Reshaping a minibinder against a DUF4145 domain-containing protein

The surface this binder covers, on a bacterial DUF4145 domain-containing protein, is made of several helices and their neighbouring loops. It mixes aromatic and aliphatic side chains with histidines and acidic residues. The binder is a helical miniprotein of 85 residues.

Target sequence: MTIDSFTKLYERAVDLQRLMSPFITGHLVVEFLLRKLIQIYDVSLTQHADDLKHARLISLNHNISTITDAQKDALVGINKIRNKFAHRITHEPTLADLKTLFIKCKDAFSDFTDGIEQGLSEIDGAASVDQLEEWEIHELFIQIAYDLHHVYHNRGGDIEEF

Starting binder: GSAEKFELAEVLYIIASLFDAKFLKPKRAGKASDEDNERYRSFMAFLIAWIRHLLDEVAAADGETPAVQELRRETDELDEIVKRN

The predicted pose of the binder on its target:
Amino acid sequence: MTIDSFTKLYERAVDLQRLMSPFITGHLVVEFLLRKLIQIYDVSLTQHADDLKHARLISLNHNISTITDAQKDALVGINKIRNKFAHRITHEPTLADLKTLFIKCKDAFSDFTDGIEQGLSEIDGAASVDQLEEWEIHELFIQIAYDLHHVYHNRGGDIEEF
Amino acid sequence: GSAEKFELAEVLYIIASLFDAKFLKPKRAGKASDEDNERYRSFMAFLIAWIRHLLDEVAAADGETPAVQELRRETDELDEIVKRN
């Protein structure tokens, strides 16, 4: 492998990581909120929720009605994209993958600050995933976190309990 | 480990800062109801409390490093902005 080939390989790895990082961090934020929603529903389930994997956190929350059908579908979609990053036999998600996800999220969440809609506009204007910025993914997770936290707070959740 | 907790605190600070900036637009346009402002304050308080919790855990493991001190300072500044809104 030449120095030029190594440099190109390194640059590709950095580019893939650029969008993966906000998905990983946002995934942790969603998991935290999904666990807190189970805890506020029934405190005796706290230890069980801590042991649940992400997909089961989503399904349990749907079963106890803390999230809607549309929100469940969107969160499942996010988890699938995160898993694509974790099992990188192929390229990172395509623009089409991200557009489908953002549409699901726009339908499922309030998008009060228009971050999801702005991200859809950026995706529509992009020629490749390389033209997207990580803050667009952060804004997606902001809207999700905002709505999930609203459910938590409305059910008597304490913002200082961790 | 403590490195992952600090990284999460940094990203939570980015998230909180982005949300604060984006909320300002509908507020200045008169489109934020009293309920919207209450949700904003509650969500921001939640994020700030979480950042502080993570920083406390990092400091317990690693001490009050310059990086921890700087992020605390930035988080305190954000808290002051939220309190004025």

Nothing here is measured in a lab: the structures and the effect of each substitution are computed predictions. Each candidate is made from the parent sequence, meaning the best design up to that point.

Candidate 1. Do P26->L and R39->D together hurt predicted binding?

Result: Yes, they hurt it, and both are dropped. In helix 3, the binder's R39 forms a salt bridge with target D147, hydrogen-bonds to target H150 and lies against target Y146. Aspartate keeps only the Y146 contact and brings a negative charge near D147, a likely reason for the loss. In helix 2, the binder's P26 grazes target F112, while leucine rests on target T113. The two effects cannot be separated here.

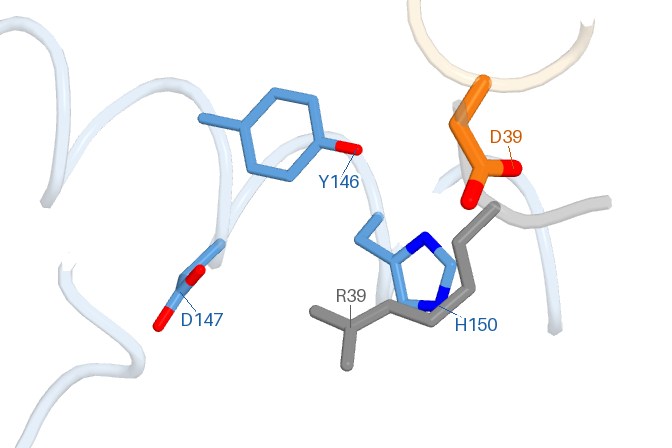
R39->D with target Y146, D147 and H150, showing the old side chain in gray, the new one in orange and the target's residues in blue. These views use one predicted model apiece and draw its polar contacts as dashes; some don't hold up in repeat predictions, and the text doesn't count them.

Candidate 2. After S42->A, is the binder expected to attach better than before?

Result: No, about as before, so the parent sequence stays. The binder's S42, in helix 3, only brushes target H149, H153 and I159. Alanine settles against H153, but exchanging one small side chain for another seems to matter little.

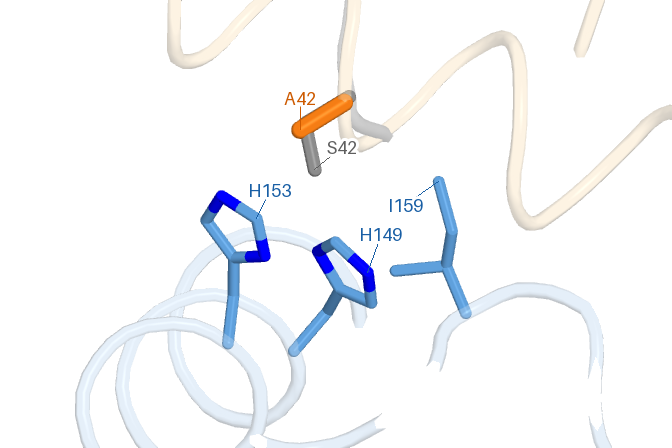
S42->A with target H149, H153 and I159.

Candidate 3. Would the R39->P variant be predicted to bind better or worse than the parent sequence?

Result: Far worse, and it is discarded. The binder can no longer be placed reliably on the target, so there are no new contacts to read. Proline cannot reproduce arginine's bonds to target D147 and H150. It also lacks the backbone NH that a helix needs, so it probably distorts helix 3 as well.

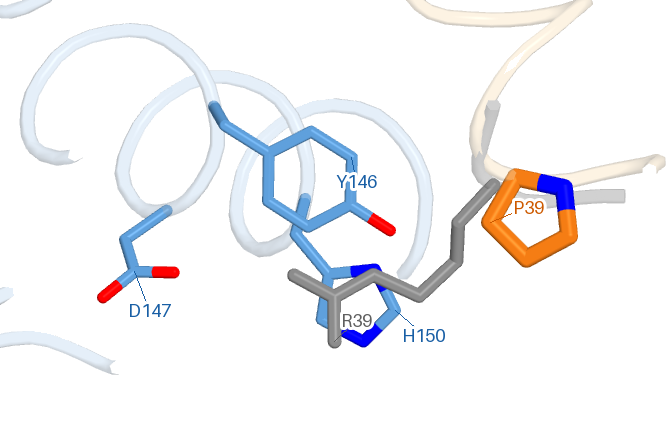
R39->P with target Y146, D147 and H150.

Candidate 4. Do L18->R and Y40->R together hurt predicted binding?

Result: No, they help, and this candidate becomes the parent sequence. In helix 1, the binder's L18 makes a hydrophobic contact with target I142, whereas arginine forms a salt bridge with target E139. Binder position 40, in helix 3, only skims target Y146 before and after. Elsewhere, the binder's I15 gains contact with target H138, and its R28 meets target T113 and hydrogen-bonds to the backbone of target F112. The new charge pair is a plausible contributor, but neither substitution is tested alone.

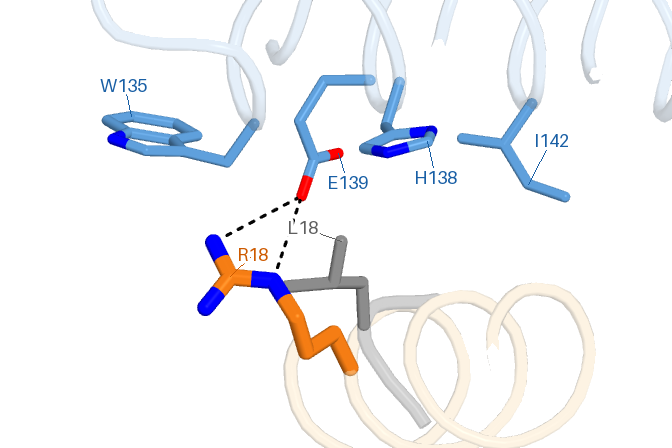
L18->R with target W135, H138, E139 and I142.

Candidate 5. With S42->A in this parent sequence, is the binder expected to attach better?

Result: No, about as before, and serine stays. Here the binder's S42 hydrogen-bonds to target H153. Alanine replaces that bond with a nonpolar contact, and the binder's R28 loses its bond to the backbone of target F112. Either these bonds are worth little or the new packing offsets them.

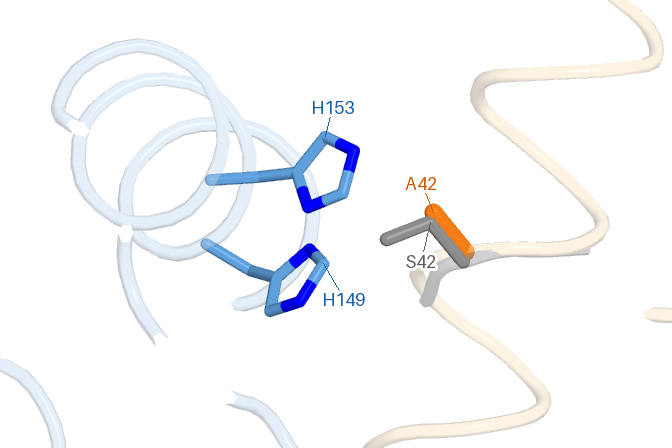
S42->A with target H149 and H153.

Candidate 6. Would a variant with F46->L and W50->S be predicted to bind better or worse than the parent sequence?

Result: Far worse, and neither is kept. These aromatic residues of helix 3 cover a largely hydrophobic patch. The binder's F46 touches target F32, L33, H149, I159 and F162, and its W50 touches target V29, F32 and F162. The variant has no trustworthy modelled position on the target. Leucine is smaller than phenylalanine and serine is tiny and polar, so together they probably leave too much of the patch uncovered.

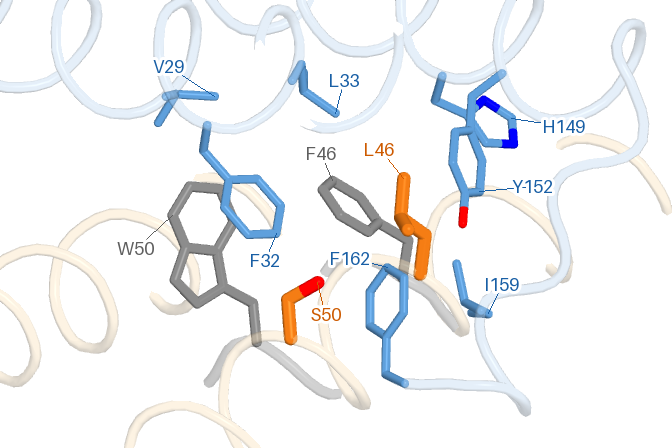
F46->L and W50->S with target V29, F32, L33, H149, Y152, I159 and F162.

Candidate 7. Do F46->M and W50->I together hurt predicted binding?

Result: No, it is essentially unchanged, and the parent sequence stays. The binder's M46 still reaches target L33, H149 and I159, though not F32 or F162. Its I50 holds on to target F32 and F162 but loses V29. Set beside the previous candidate, this suggests that the patch needs sizeable hydrophobic side chains, which need not be aromatic.

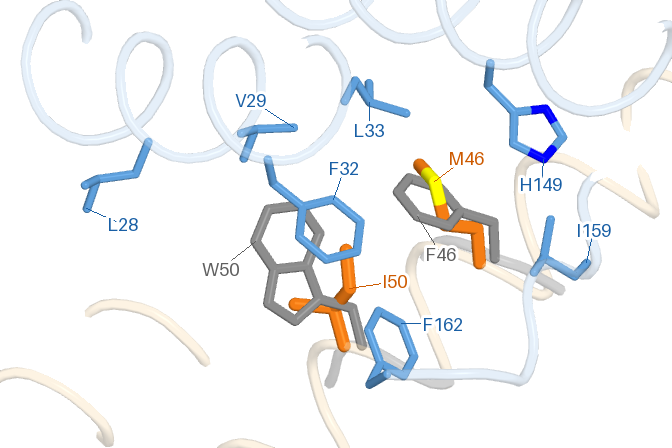
F46->M and W50->I with target L28, V29, F32, L33, H149, I159 and F162.

Candidate 8. After V11->F, is the binder expected to attach better than before?

Result: Yes, it is predicted to attach better, and F11 joins the parent sequence. In helix 1, the binder's V11 reaches only target T25. Phenylalanine keeps that contact and extends to target P22, G26, V29, H138 and F141. The ring appears to fill a hollow between target helices that valine is too short to occupy, burying more nonpolar surface.

Smaller shifts come with it. The binder's I14 meets target H138, its K22 leans on target E139 and its R39 gains a hydrogen bond to target Y146, while its F43 loses touch with target I142.

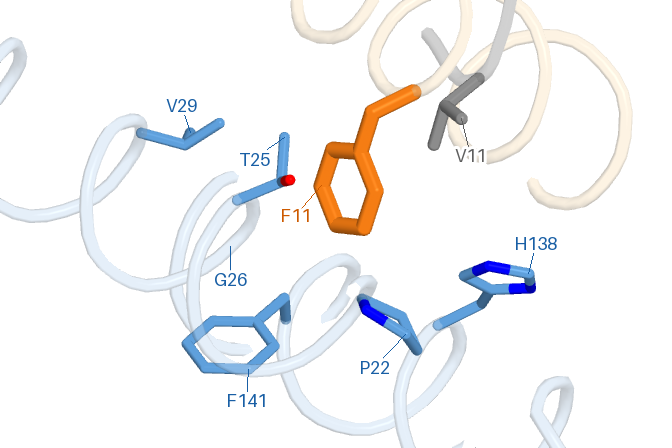
V11->F with target P22, T25, G26, V29, H138 and F141.

Candidate 9. Would the I15->L variant be predicted to bind better or worse than the parent sequence?

Result: Neither; it is about the same, and isoleucine stays. The binder's I15, in helix 1, sits against target H138 and I142. Leucine keeps both and adds target F141. The two side chains have the same size and similar hydrophobicity, so the added contact may bury little new surface.

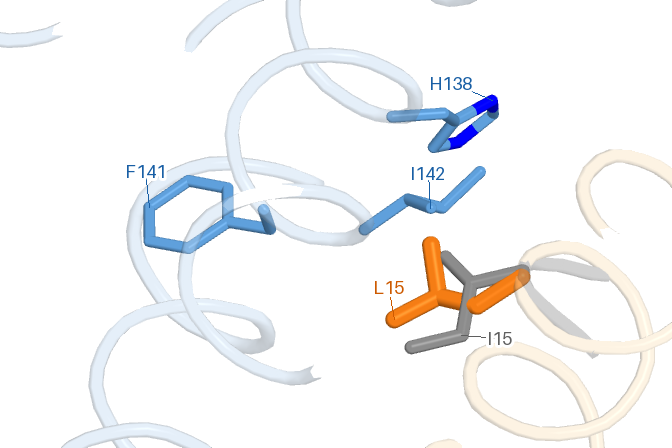
I15->L with target H138, F141 and I142.

Candidate 10. Do R18->N and K22->Q together hurt predicted binding?

Result: No, it is essentially unchanged, and the parent sequence stays. In helix 1, the binder's R18 and K22 both form salt bridges with target E139. R18 also lies against target W135, and K22 hydrogen-bonds to target Q118 and the backbone of target T113. Asparagine only grazes target H138, E139 and I142, and glutamine simply rests on T113. The binder's R28 also loses its bond to the backbone of target F112.

The contacts do not explain why so much can go at no clear cost. The outcome does caution against crediting the gain in candidate 4 to the salt bridge alone.

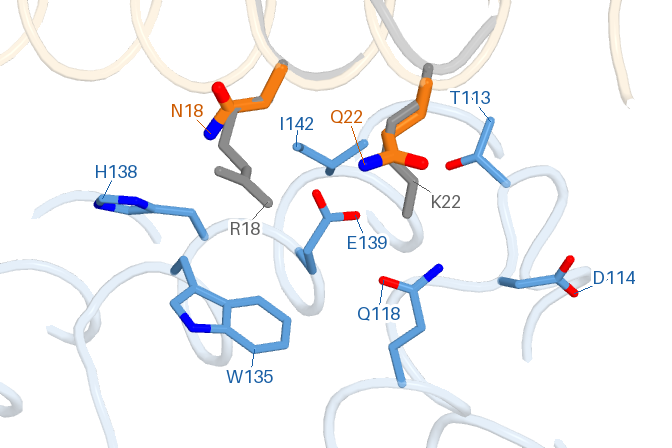
K22->Q and R18->N with target T113, D114, Q118, W135, H138, E139 and I142.

Candidate 11. With the binder's F11 in place, is S42->A expected to make it attach better?

Result: No, about as before, and it is not carried forward. The serine's hydrogen bond to target H153 again gives way to a nonpolar contact with the same residue. Similar outcomes in three parent sequences suggest that the hydroxyl is dispensable.

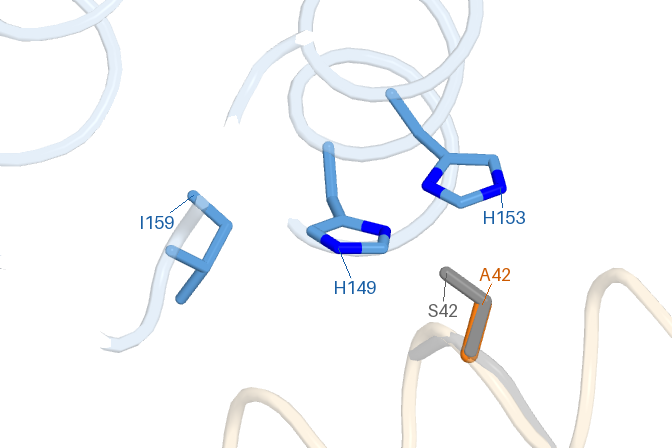
S42->A with target H149, H153 and I159.

Candidate 12. Would the E74->D variant be predicted to bind better or worse than the parent sequence?

Result: Neither; it is about the same, and glutamate stays. Binder position 74, in helix 4, makes no lasting contact with the target in either form. Shortening the side chain while keeping its charge presumably leaves the interface undisturbed.

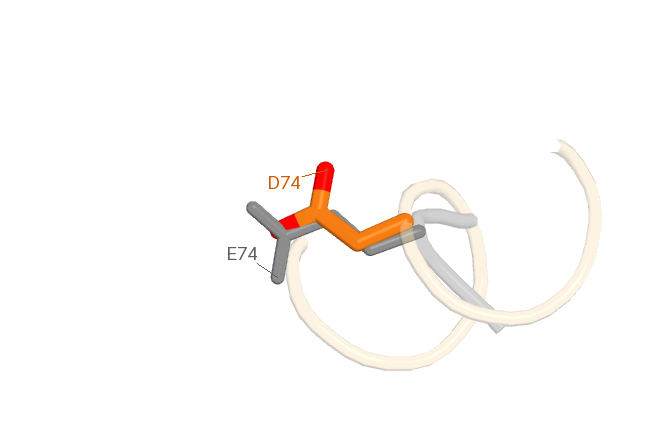
E74->D, with no target residue close enough to be drawn.

Candidate 13. Do R39->F and F43->Q together hurt predicted binding?

Result: Yes, they hurt it badly, and both are dropped. In the parent sequence, the binder's R39 bonds to target Y146, D147 and H150, while its F43, a turn further along helix 3, lies against target A145, Y146 and H149. No dependable bound arrangement emerges for the variant. Phenylalanine cannot supply arginine's charge or hydrogen bonds, and glutamine puts a polar amide where a ring was packed. Either mismatch, or both, could be responsible.

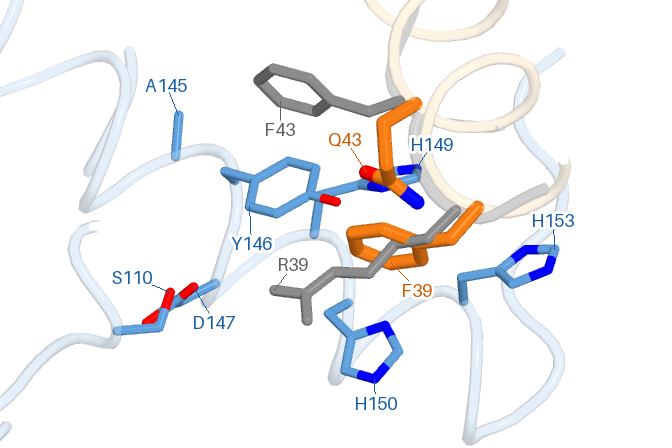
F43->Q and R39->F, laid onto the parent sequence's pose, with target S110, A145, Y146, D147, H149, H150 and H153.

Candidate 14. After F23->Y, is the binder expected to attach better than before?

Result: No, about as before, so phenylalanine stays. At binder position 23, in helix 1, either ring rests against F112 in a target loop. Tyrosine's hydroxyl gains no hydrogen bond to the target, which may be why it adds nothing.

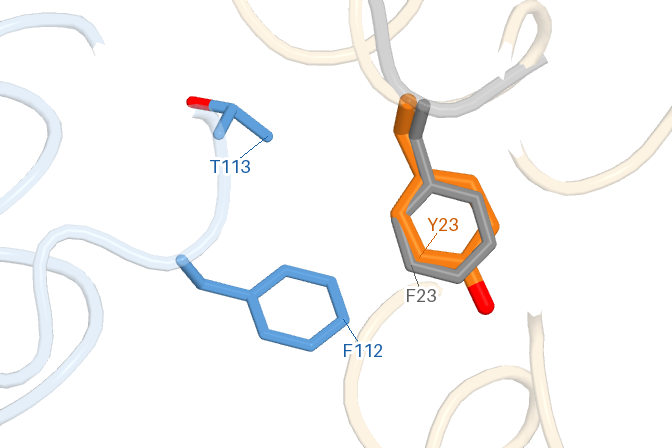
F23->Y with target F112 and T113.

Candidate 15. Would the E7->Q variant be predicted to bind better or worse than the parent sequence?

Result: Neither; it is about the same, and it is not kept. Binder position 7, in helix 1, makes only glancing contact with target T25 as either residue. The glutamate has no salt bridge to the target, so removing its charge probably changes little.

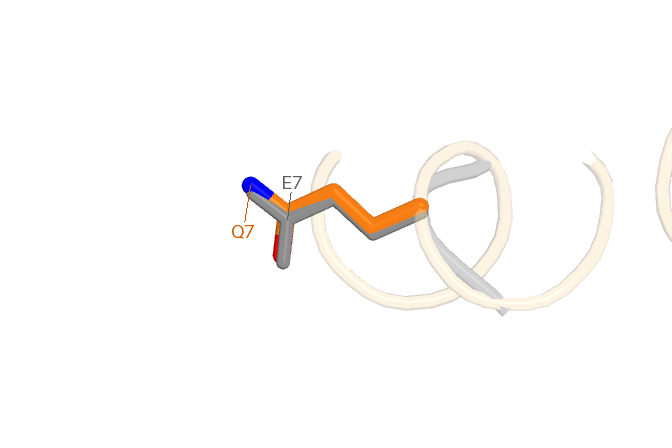
E7->Q, with no target residue close enough to be drawn.

The best design overall is candidate 8, which carries V11->F, L18->R and Y40->R. It is predicted to bind far better than the starting binder, and its interface is modelled with confidence.

Final binder: GSAEKFELAEFLYIIASRFDAKFLKPKRAGKASDEDNERRRSFMAFLIAWIRHLLDEVAAADGETPAVQELRRETDELDEIVKRN

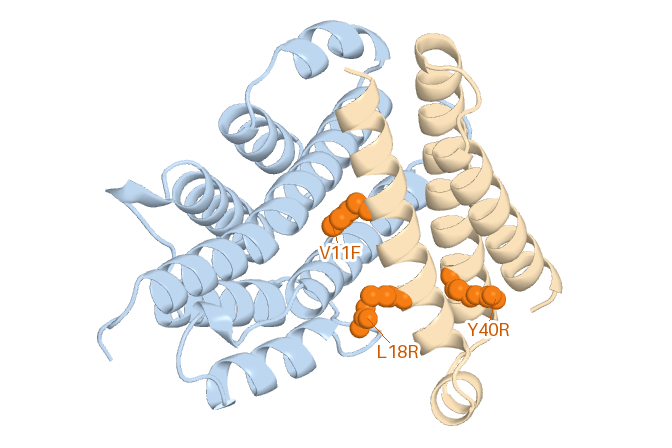
The whole final complex, with the target in pale blue, the binder in pale orange and the side chains that differ from the start as orange spheres.

What does this target want from a binder?

On helix 1, the predictions favor a large hydrophobic ring at binder position 11, reaching between target T25, V29 and F141. This is the only gain traced to a single substitution. Binder position 15 accepts isoleucine or leucine against target I142, and position 23 accepts phenylalanine or tyrosine against target F112. Arginines at binder positions 18 and 40 are favored as a pair, although the salt bridges to target E139 appear dispensable in the final design.

On helix 3, the predictions favor keeping arginine at binder position 39, facing target D147 and H150, with phenylalanine beside it at 43. Every candidate that replaces R39 fares worse, though only proline is tried alone, and F43 is changed only together with it. Binder positions 46 and 50 appear to need hydrophobic bulk over target F32, L33 and F162, and methionine with isoleucine serves about as well as the aromatic pair.

The predictions argue against proline in helix 3 at position 39, against combinations that remove that arginine, and against shrinking positions 46 and 50 to leucine and serine. Conservative substitutions at binder positions 7, 42 and 74 make little predicted difference.